# Computed variants of an antibody Fv against a bacterial DUF433 domain

## The covered surface

The binder covers a mostly helical face of a bacterial DUF433 domain-containing protein, together with a short loop that joins two of its helices. The surface is mixed: greasy side chains lie among basic and acidic ones, and the loop adds small and polar residues. The binder is an antibody Fv, a paired VH and VL. Everything below, structures and rankings alike, was predicted by computer; no assay was run, and whether any of these designs binds is unknown.

Target sequence: MKKYIISDPNILGGTPIIAGTRIPAKRILYLFRDGYTIEAIHEDYPQLSVEVIDKVIDEIIQNLEACRA

Starting design: VH: QVQLQESGPGLVKPSETLSLTCTVSGGSISGRNQYWGWIRQPPGKGLEWIGSIFSGRSTQYNPSLKSRVTISVDTSKNQFSLKMNSMTAADTAVYYCARGEPDDDDDSDRRGAAYFDYWGQGTLVTVSS VL: QSALTQPPSVSGAPGQRVAISCTGSSANDREVYIIHWYQQLPRTAPKLLIYGDDERYSGVPDRFSGSQSGTSASLVITGLQPEDEADYFCQSFDVKLRRIVFGTGTKVTVL

A model of the two together, with the target as the first chain:
């Protein structure tokens, strides 16, 4: 199963980022929480396809539920 | 200063299609990081989000209404519209258009931009024979 | 369906404090679960009061405040005034359900 979010202590102090980028995963979450559509996020981050953004949001939600369960 | 005004028929027959238009003035409907929504309120009841269009013309719909709702935009007239098919008495409500808070120019970490800071006055739509 | 529950009504005398709770069925995480509040006077459109849990919108008197405690958010009105008699709704974007939800609404009565 492909992981879209990684943490590396040598990158942004281990802040979870989108694999292959230096974009913090929470940046995508906050945009989405704030009402951005996945398409609008893609317009701001063209290097991220709408499919990747959708999967990142799903992975964030899954990680939040796993950590707090 | 952004202003929103709903227009359309106040009376719709059962099974027919409702068409409403929201005219936006004092701002562009294509503005960055804004969204434009339709919300309805049956008399004496709560607010129900119908759907929204974001500044890239992408739309989101309430899943309970999605099968019969279309939201569209006419950027040349600075308007966005609601079309709702197969109207019933349960759809009688005041229909509001509204704008989500604009993201300001400085890329702030603004929390909670998914709210509506400007509302139209609302238009009552009654579904009756 | 609404995921945000509010008491149907609260009341208070002029000058008193009232509080309105807003409770979600989703996990209450401050990074994900952000509550906004609206006032709706009779026969008018809703007006934004509080956004981002606790930020007063422009022109809103400081007797209105928002807070989050444990599993719920609250709108607090201090120094209650007759013109505060209205319906109040909370609202959030539910990231898990990927849609906007409004609370069930609370009628504030000024005695």
């Amino acid at each position: 199963m492909k992981k879209y979010i990684i943490s590396d202590p040598n990158i942004l102090g281990g802040t979870p980022i989108i694999a292959g980028t230096r974009i913090p995963a929470k940046r995508i979450l906050y945009l989405f929480r704030d009402g951005y559509t996945i398409e609008a996020i893609h317009e701001d981050y063209p290097q991220l396809s709408v499919e990747v953004i959708d999967k990142v949001i799903d992975e964030i939600i899954q990680n939040l539920e796993a950590c707090r369960a | 200063q952004v202003q929103l005004q709903e227009s359309g028929p106040g009376l719709v027959k059962p099974s027919e299609t409702l068409s409403l238009t929201c005219t936006v003035s004092g701002g562009s409907i294509s503005g960055r990081n804004q969204y434009w929504g339709w919300i309805r309120q049956p008399p004496g009841k709560g607010l129900e989000w119908i759907g929204s269009i974001f500044s890239g013309r992408s739309t989101q719909y309430n899943p309970s209404l999605k099968s019969r709702v279309t939201i569209s935009v006419d950027t040349s007239k600075n308007q966005f519209s609601l079309k709702m098919n197969s109207m019933t008495a349960a759809d009688t409500a005041v229909y509001y258009c509204a704008r989500g808070e604009p993201d300001d120019d400085d890329d702030s970490d603004r929390r909670g931009a998914a709210y509506f800071d400007y509302w139209g006055q609302g238009t009552l739509v009654t579904v009756s024979s | 369906q609404s995921a945000l529950t509010q008491p149907p009504s609260v009341s208070g005398a002029p000058g008193q404090r009232v509080a309105i709770s807003c409770t979600g069925s989703s996990a209450n995480d401050r990074e994900v679960y952000i509550i906004h509040w609206y006032q709706q006077l009779p026969r008018t459109a809703p007006k934004l009061l509080i956004y981002g849990d606790d930020e007063r919108y422009s022109g809103v008197p400081d007797r209105f405040s928002g807070s989050q405690s444990g599993t719920s958010a609250s709108l607090v009105i201090t120094g209650l005034q007759p013109e505060d008699e209205a319906d109040y709704f909370c609202q959030s974007f539910d990231v898990k359900l990927r849609r906007i939800v409004f609370g069930t609404g609370t009628k504030v009565t000024v005695l």

Residues are numbered sequentially along each chain. The prefixes H: and L: mark the binder's heavy and light chains; residues without a prefix belong to the target.

In the starting model, the light chain lay over the helices. L:F93 and L:V95 in CDR-L3 met F32 and R33, while L:K96 paired with E65 and L:R98 with D54 and D58. In CDR-L1, L:E31 paired with K26 and L:D29 with R68. The heavy chain sat over the loop, with H:F54 and H:S58 of CDR-H2 near G35, Y36 and T37, H:N33 of CDR-H1 hydrogen-bonded to Y36, and CDR-H3 close to D34. Each candidate below was compared with the current lead, the best-ranked design up to that point.

## Around F32 and the G35–T37 loop

The first candidate carried L:F93H. In the starting design, the phenylalanine lay against F32 and R33 from CDR-L3. The candidate ranked far worse in silico, and the starting design remained the current lead. No dependable placement was predicted for the histidine. A likely reason is polarity: histidine is less greasy than phenylalanine and so a poorer partner for F32.

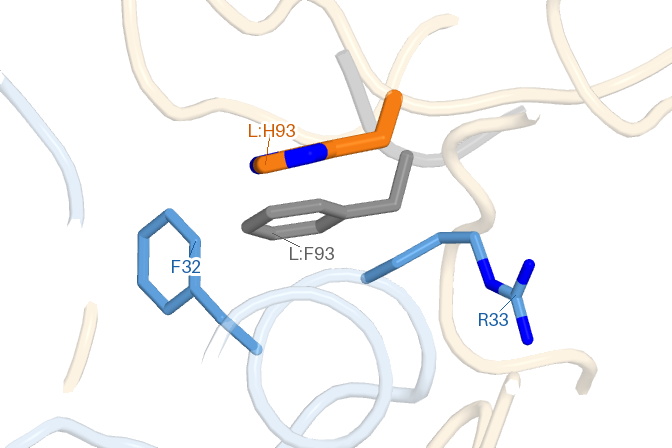
Close-up of L:F93H laid onto the earlier design's pose, with the old side chain gray, the new one orange and target residues F32 and R33 blue. Throughout, dashed lines are the polar contacts of just the one model drawn; only those that persist from model to model count as bonds in the text.

Next came H:F54Y, in CDR-H2. The phenylalanine had rested against G35, Y36, T37 and A40. Computed binding was essentially unchanged, so the lead stayed in place. The tyrosine kept its contacts with Y36 and A40 but lost those with G35 and T37. Because tyrosine retains an aromatic ring, it probably preserved enough of the original packing.

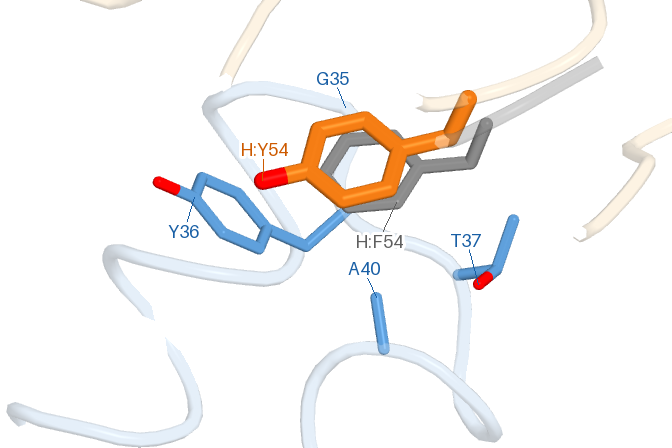
Close-up of H:F54Y with target residues G35, Y36, T37 and A40.

The same phenylalanine, with the same neighbors, was then replaced in H:F54Q. This candidate underperformed the current lead by a wide margin in silico and was not carried forward. The glutamine had no reliable modelled position. Since tyrosine had been tolerated here, the loss of the aromatic ring is the plausible cause.

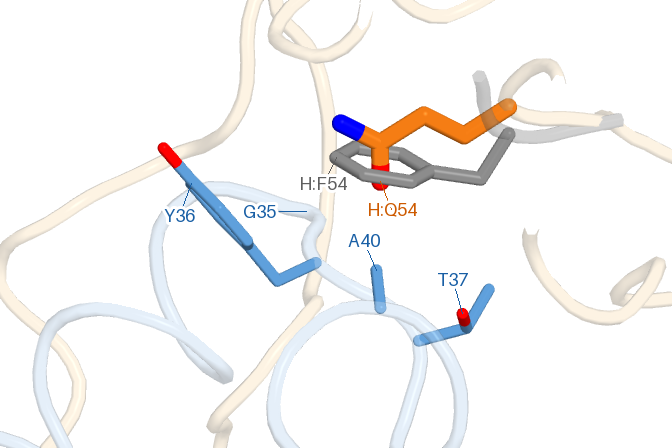
Close-up of H:F54Q laid onto the earlier design's pose, with target residues G35, Y36, T37 and A40.

L:F93M returned to the CDR-L3 position beside F32 and R33, again starting from phenylalanine. Computed binding went up, and this candidate became the current lead. The methionine still lay against F32 and R33. Elsewhere, L:K96 gained contact with I61, and the side chain of L:R98 gained a hydrogen bond to the backbone of D54. Methionine is hydrophobic but flexible, which may have suited this site and let the neighboring contacts settle.

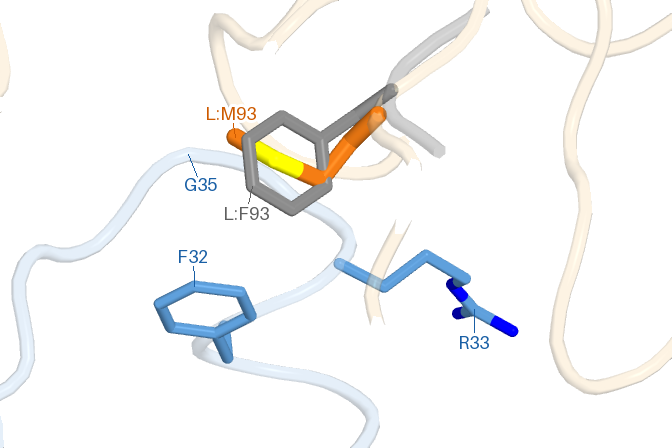
Close-up of L:F93M with target residues F32, R33 and G35.

## The acidic heavy loop and the light-chain arginine

H:D104E fell within the run of aspartates in CDR-H3, where H:D104 had no steady contact with the target. The candidate ranked about level with the current lead, which was kept. The glutamate made no steady contact either. With the negative charge retained and no target partner on either side of the change, a flat result is unsurprising.

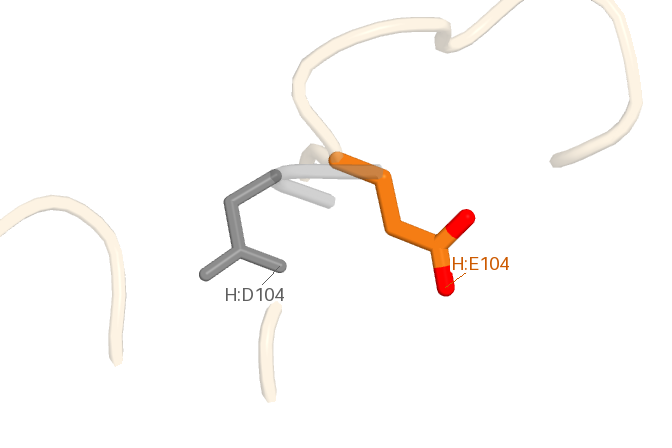
Close-up of H:D104E, with the old binder laid onto the new pose and no target residue close enough to be drawn.

L:R98H altered a residue near the end of CDR-L3. The arginine had touched F32 and I57, formed salt bridges with D54 and D58, and hydrogen-bonded to the backbone of D54. Computed binding fell sharply, and the lead did not change. The histidine could not be placed with confidence. It is shorter than arginine and usually carries little positive charge, so it probably could not replace the pairing with the two aspartates.

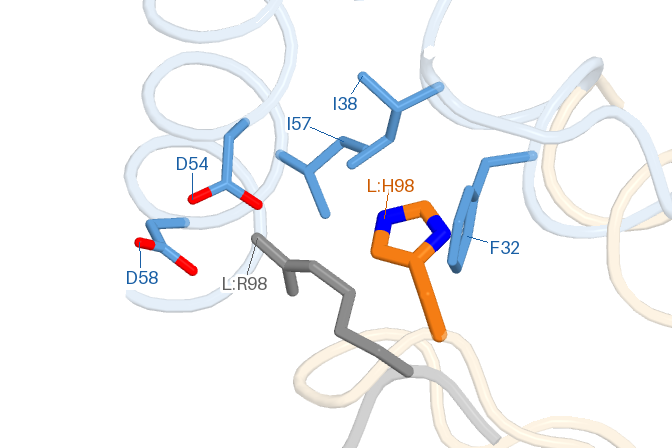
Close-up of L:R98H laid onto the earlier design's pose, with target residues F32, I38, D54, I57 and D58.

The next candidate combined H:R111F/H:A114Q/L:R98S. In the lead, H:R111 sat near R33, a residue of like charge; H:A114 shared a backbone-to-backbone hydrogen bond with D34; and L:R98 held its contacts with F32, I57, D54 and D58. The combination ranked far worse, leaving the lead as it was, and none of the three new residues had a trustworthy modelled position. Serine cannot supply arginine's charge, which may have contributed, but the three mutations were not separated.

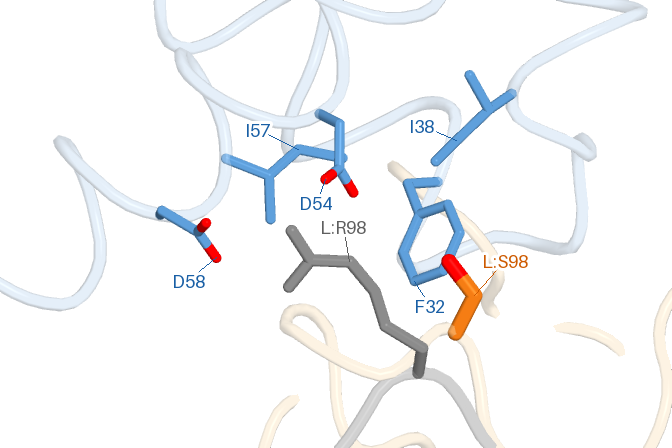
Close-up of L:R98S from the combined candidate, laid onto the earlier design's pose, with target residues F32, I38, D54, I57 and D58.

## CDR-L1 beside K26 and Y30

Another combination was H:Y35W/L:E31L/L:M93F. H:Y35, in CDR-H1, made only marginal contact with G35. L:E31 formed a salt bridge with K26 and a hydrogen bond to Y30, while its backbone hydrogen-bonded to R33. L:M93 lay against F32 and R33, and its mutation restored the starting phenylalanine. In silico, the candidate fell far short of the current lead, which stood. The prediction gave no firm interface for any of the three replacements. Leucine removes the charge that had faced K26, a possible contributor, though this candidate alone cannot assign the loss.

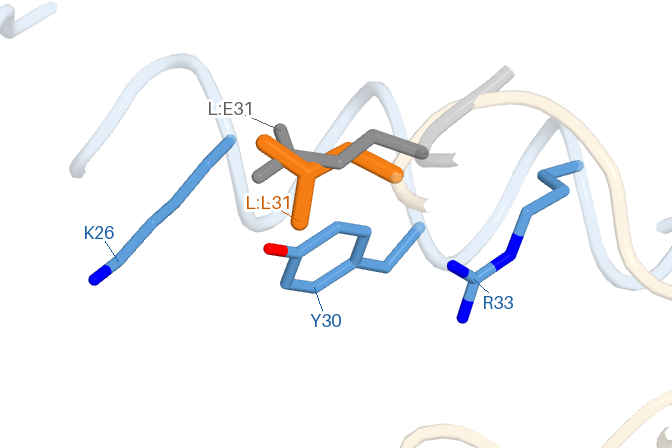
Close-up of L:E31L from the combined candidate, with target residues K26, Y30 and R33.

L:E31L was then made alone, replacing the same glutamate with its links to K26, Y30 and R33. It too ranked far worse, and the lead was retained. The leucine had no dependable placement. This single mutation was therefore enough to cause a large predicted loss, probably because leucine can neither pair with K26 nor hydrogen-bond to Y30 through its side chain. The separate effects of H:Y35W and L:M93F in the earlier combination remain unknown.

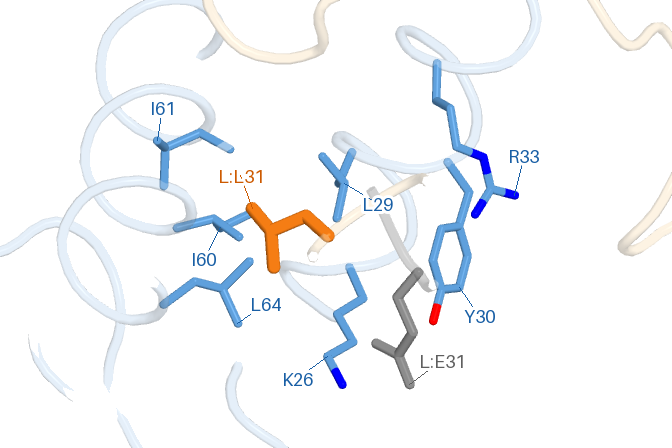
Close-up of L:E31L laid onto the earlier design's pose, with target residues K26, L29, Y30, R33, I60, I61 and L64.

## Heavy-chain polar contacts at Y36 and T37

H:S58T changed a CDR-H2 serine that both hydrogen-bonded to T37 and lay against it. Computed binding dropped by a large amount, so the current lead was unchanged. No confident position emerged for the threonine. Both residues carry a hydroxyl group, so the added methyl group is the likelier problem, perhaps because space beside T37 is limited.

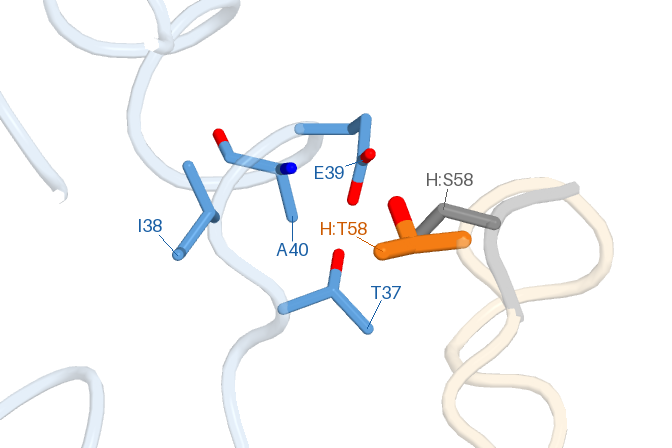
Close-up of H:S58T laid onto the earlier design's pose, with target residues T37, I38, E39 and A40.

In CDR-H1, H:N33Y replaced an asparagine whose contact with the target was a hydrogen bond to Y36. The candidate underperformed badly in silico, and the lead held. The tyrosine's interface was not predicted reliably. Tyrosine is also able to hydrogen-bond, so its much greater size is the more plausible difficulty.

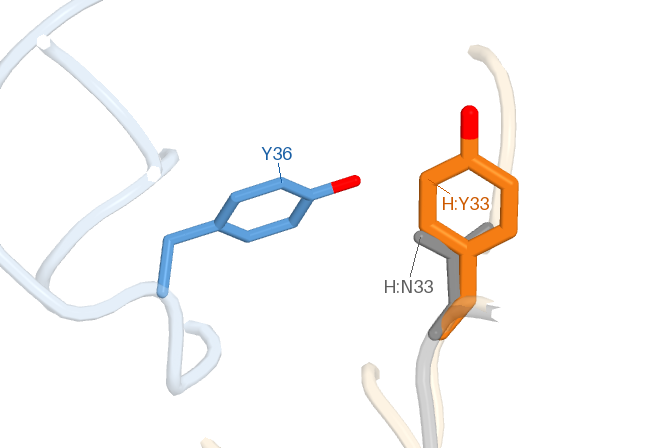
Close-up of H:N33Y laid onto the earlier design's pose, with target residue Y36.

## The light-chain lysine near I61 and E65

L:K96S shortened a CDR-L3 side chain that had lain against I61 and formed a salt bridge with E65. The candidate ranked worse than the current lead, a plain loss rather than a large one, and was set aside. The serine made only slight contact with I61, and the salt bridge was gone. A small, uncharged side chain probably cannot replace lysine's reach and positive charge.

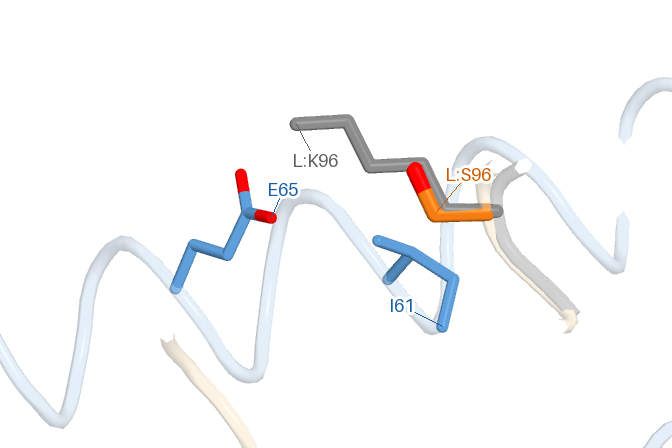
Close-up of L:K96S with target residues I61 and E65.

L:K96Y replaced the same lysine, again removing its contact with I61 and its pairing with E65. This time computed binding went down much further, and the lead remained. The tyrosine had no secure modelled placement. Like serine, it lacks the positive charge; its bulky ring may have added a further problem.

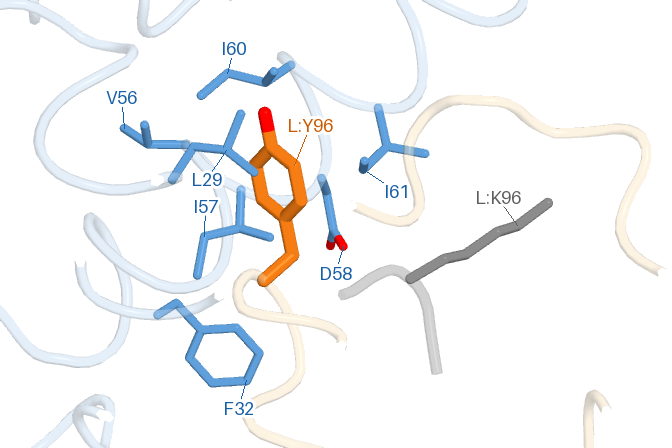
Close-up of L:K96Y laid onto the earlier design's pose, with target residues L29, F32, V56, I57, D58, I60 and I61.

## CDR-H3 over D34, and the edge near R68

H:A113G changed a CDR-H3 alanine that shared a backbone-to-backbone hydrogen bond with D34. The candidate outperformed its predecessor in silico and became the current lead. The glycine's backbone still hydrogen-bonded to D34, so the contacts explain little of the gain. Glycine is smaller and more flexible, which may have helped the loop settle.

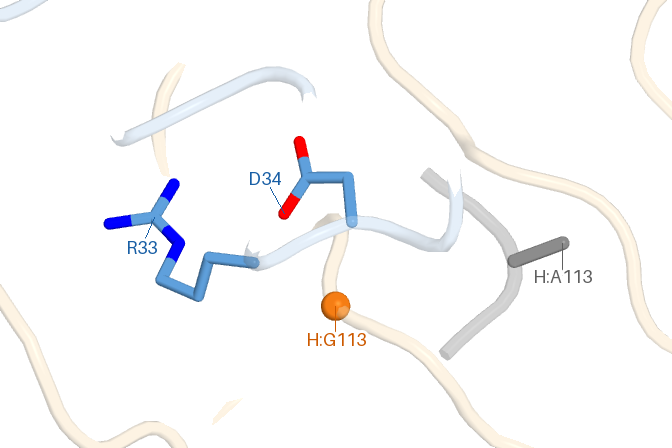
Close-up of H:A113G, with the old binder laid onto the new pose and target residues R33 and D34.

H:P102I lay earlier in the same loop, where the proline touched D34 and Y36. Its ranking was close to that of the current lead, which was kept. The isoleucine touched D34 and Y36 and also reached G35. Meanwhile, H:F54 lost its contact with G35, and H:A114 lost a backbone-to-backbone hydrogen bond with R33. These gains and losses may have roughly offset one another.

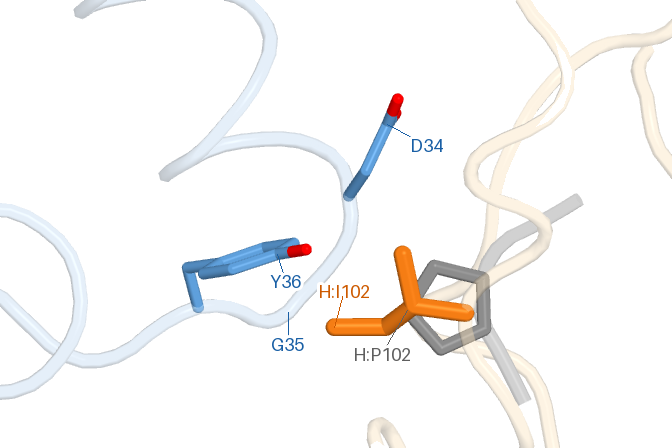
Close-up of H:P102I with target residues D34, G35 and Y36.

The last candidate joined H:D109E/H:G112T/L:D29T. H:D109 had no steady target contact, H:G112 only grazed D34, and L:D29, in CDR-L1, made slight contact with L64 and R68. The candidate ranked better and replaced the lead. H:E109 still had no steady partner, and H:T112 still only grazed D34, but L:T29 now lay against R68. That is the clearest local change, yet no variant isolated it, so the gain belongs to the set of three.

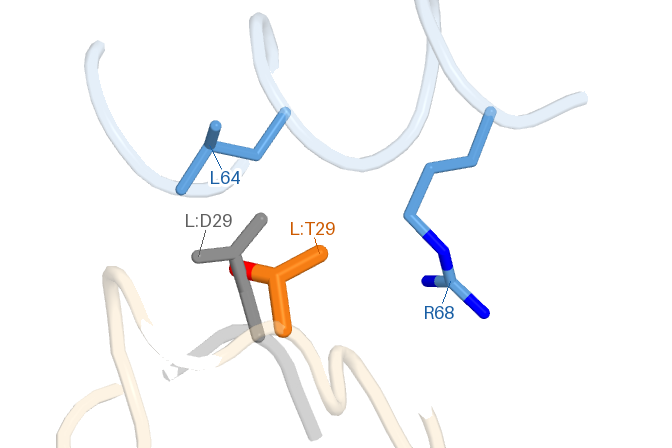
Close-up of L:D29T with target residues L64 and R68.

## The final interface

The overall best design was this last candidate, which carried L:F93M, H:A113G and H:D109E/H:G112T/L:D29T. It ranked far better than the starting design in silico, and its interface was predicted with confidence.

Final design: VH: QVQLQESGPGLVKPSETLSLTCTVSGGSISGRNQYWGWIRQPPGKGLEWIGSIFSGRSTQYNPSLKSRVTISVDTSKNQFSLKMNSMTAADTAVYYCARGEPDDDDDSERRTGAYFDYWGQGTLVTVSS VL: QSALTQPPSVSGAPGQRVAISCTGSSANTREVYIIHWYQQLPRTAPKLLIYGDDERYSGVPDRFSGSQSGTSASLVITGLQPEDEADYFCQSMDVKLRRIVFGTGTKVTVL

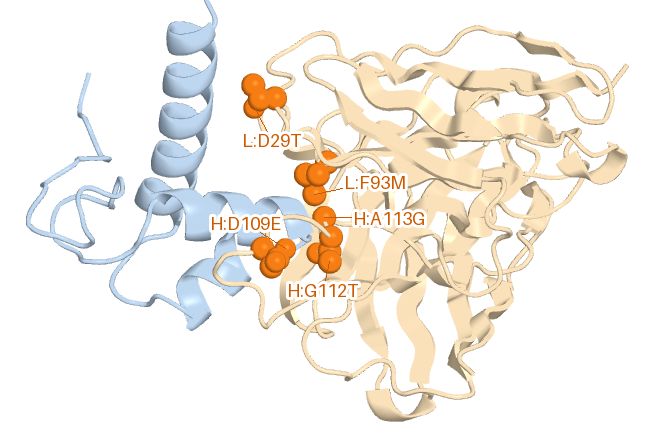
The whole final complex, with the target pale blue, the binder pale orange and the side chains that differ from the start shown as orange spheres.

## What this target wants from a binder

The predictions favor a light chain that combines a greasy center with well-placed charges. At L:93, beside F32 and R33, they favor a hydrophobic side chain, methionine ahead of phenylalanine, and disfavor histidine. L:V95 also touches this patch in the model, but it was never varied.

Around that center, charge matters. The predictions favor arginine at L:98, facing D54 and D58; histidine alone was costly there, while serine was seen only within a losing combination. They favor glutamate at L:31, facing K26, over leucine. At L:96, lysine suits I61 and E65 better than serine, and much better than tyrosine.

Over the loop, the predictions favor an aromatic residue at H:54, where phenylalanine and tyrosine ranked alike and glutamine did poorly. They favor keeping the compact serine at H:58 and asparagine at H:33, since the larger replacements tested were strongly disfavored.

In CDR-H3, glycine at H:113 is favored over alanine near D34, although the contacts do not show why. H:102 accepted proline or isoleucine, and H:104 aspartate or glutamate, with little predicted difference. Changes at H:109, H:112 and L:29 helped as a group, and their separate value is unresolved.

The main things to avoid, on these predictions, are removing a charge that faces an opposite charge on the target, placing a polar side chain where a greasy one meets F32 or Y36, and adding bulk beside Y36 or T37.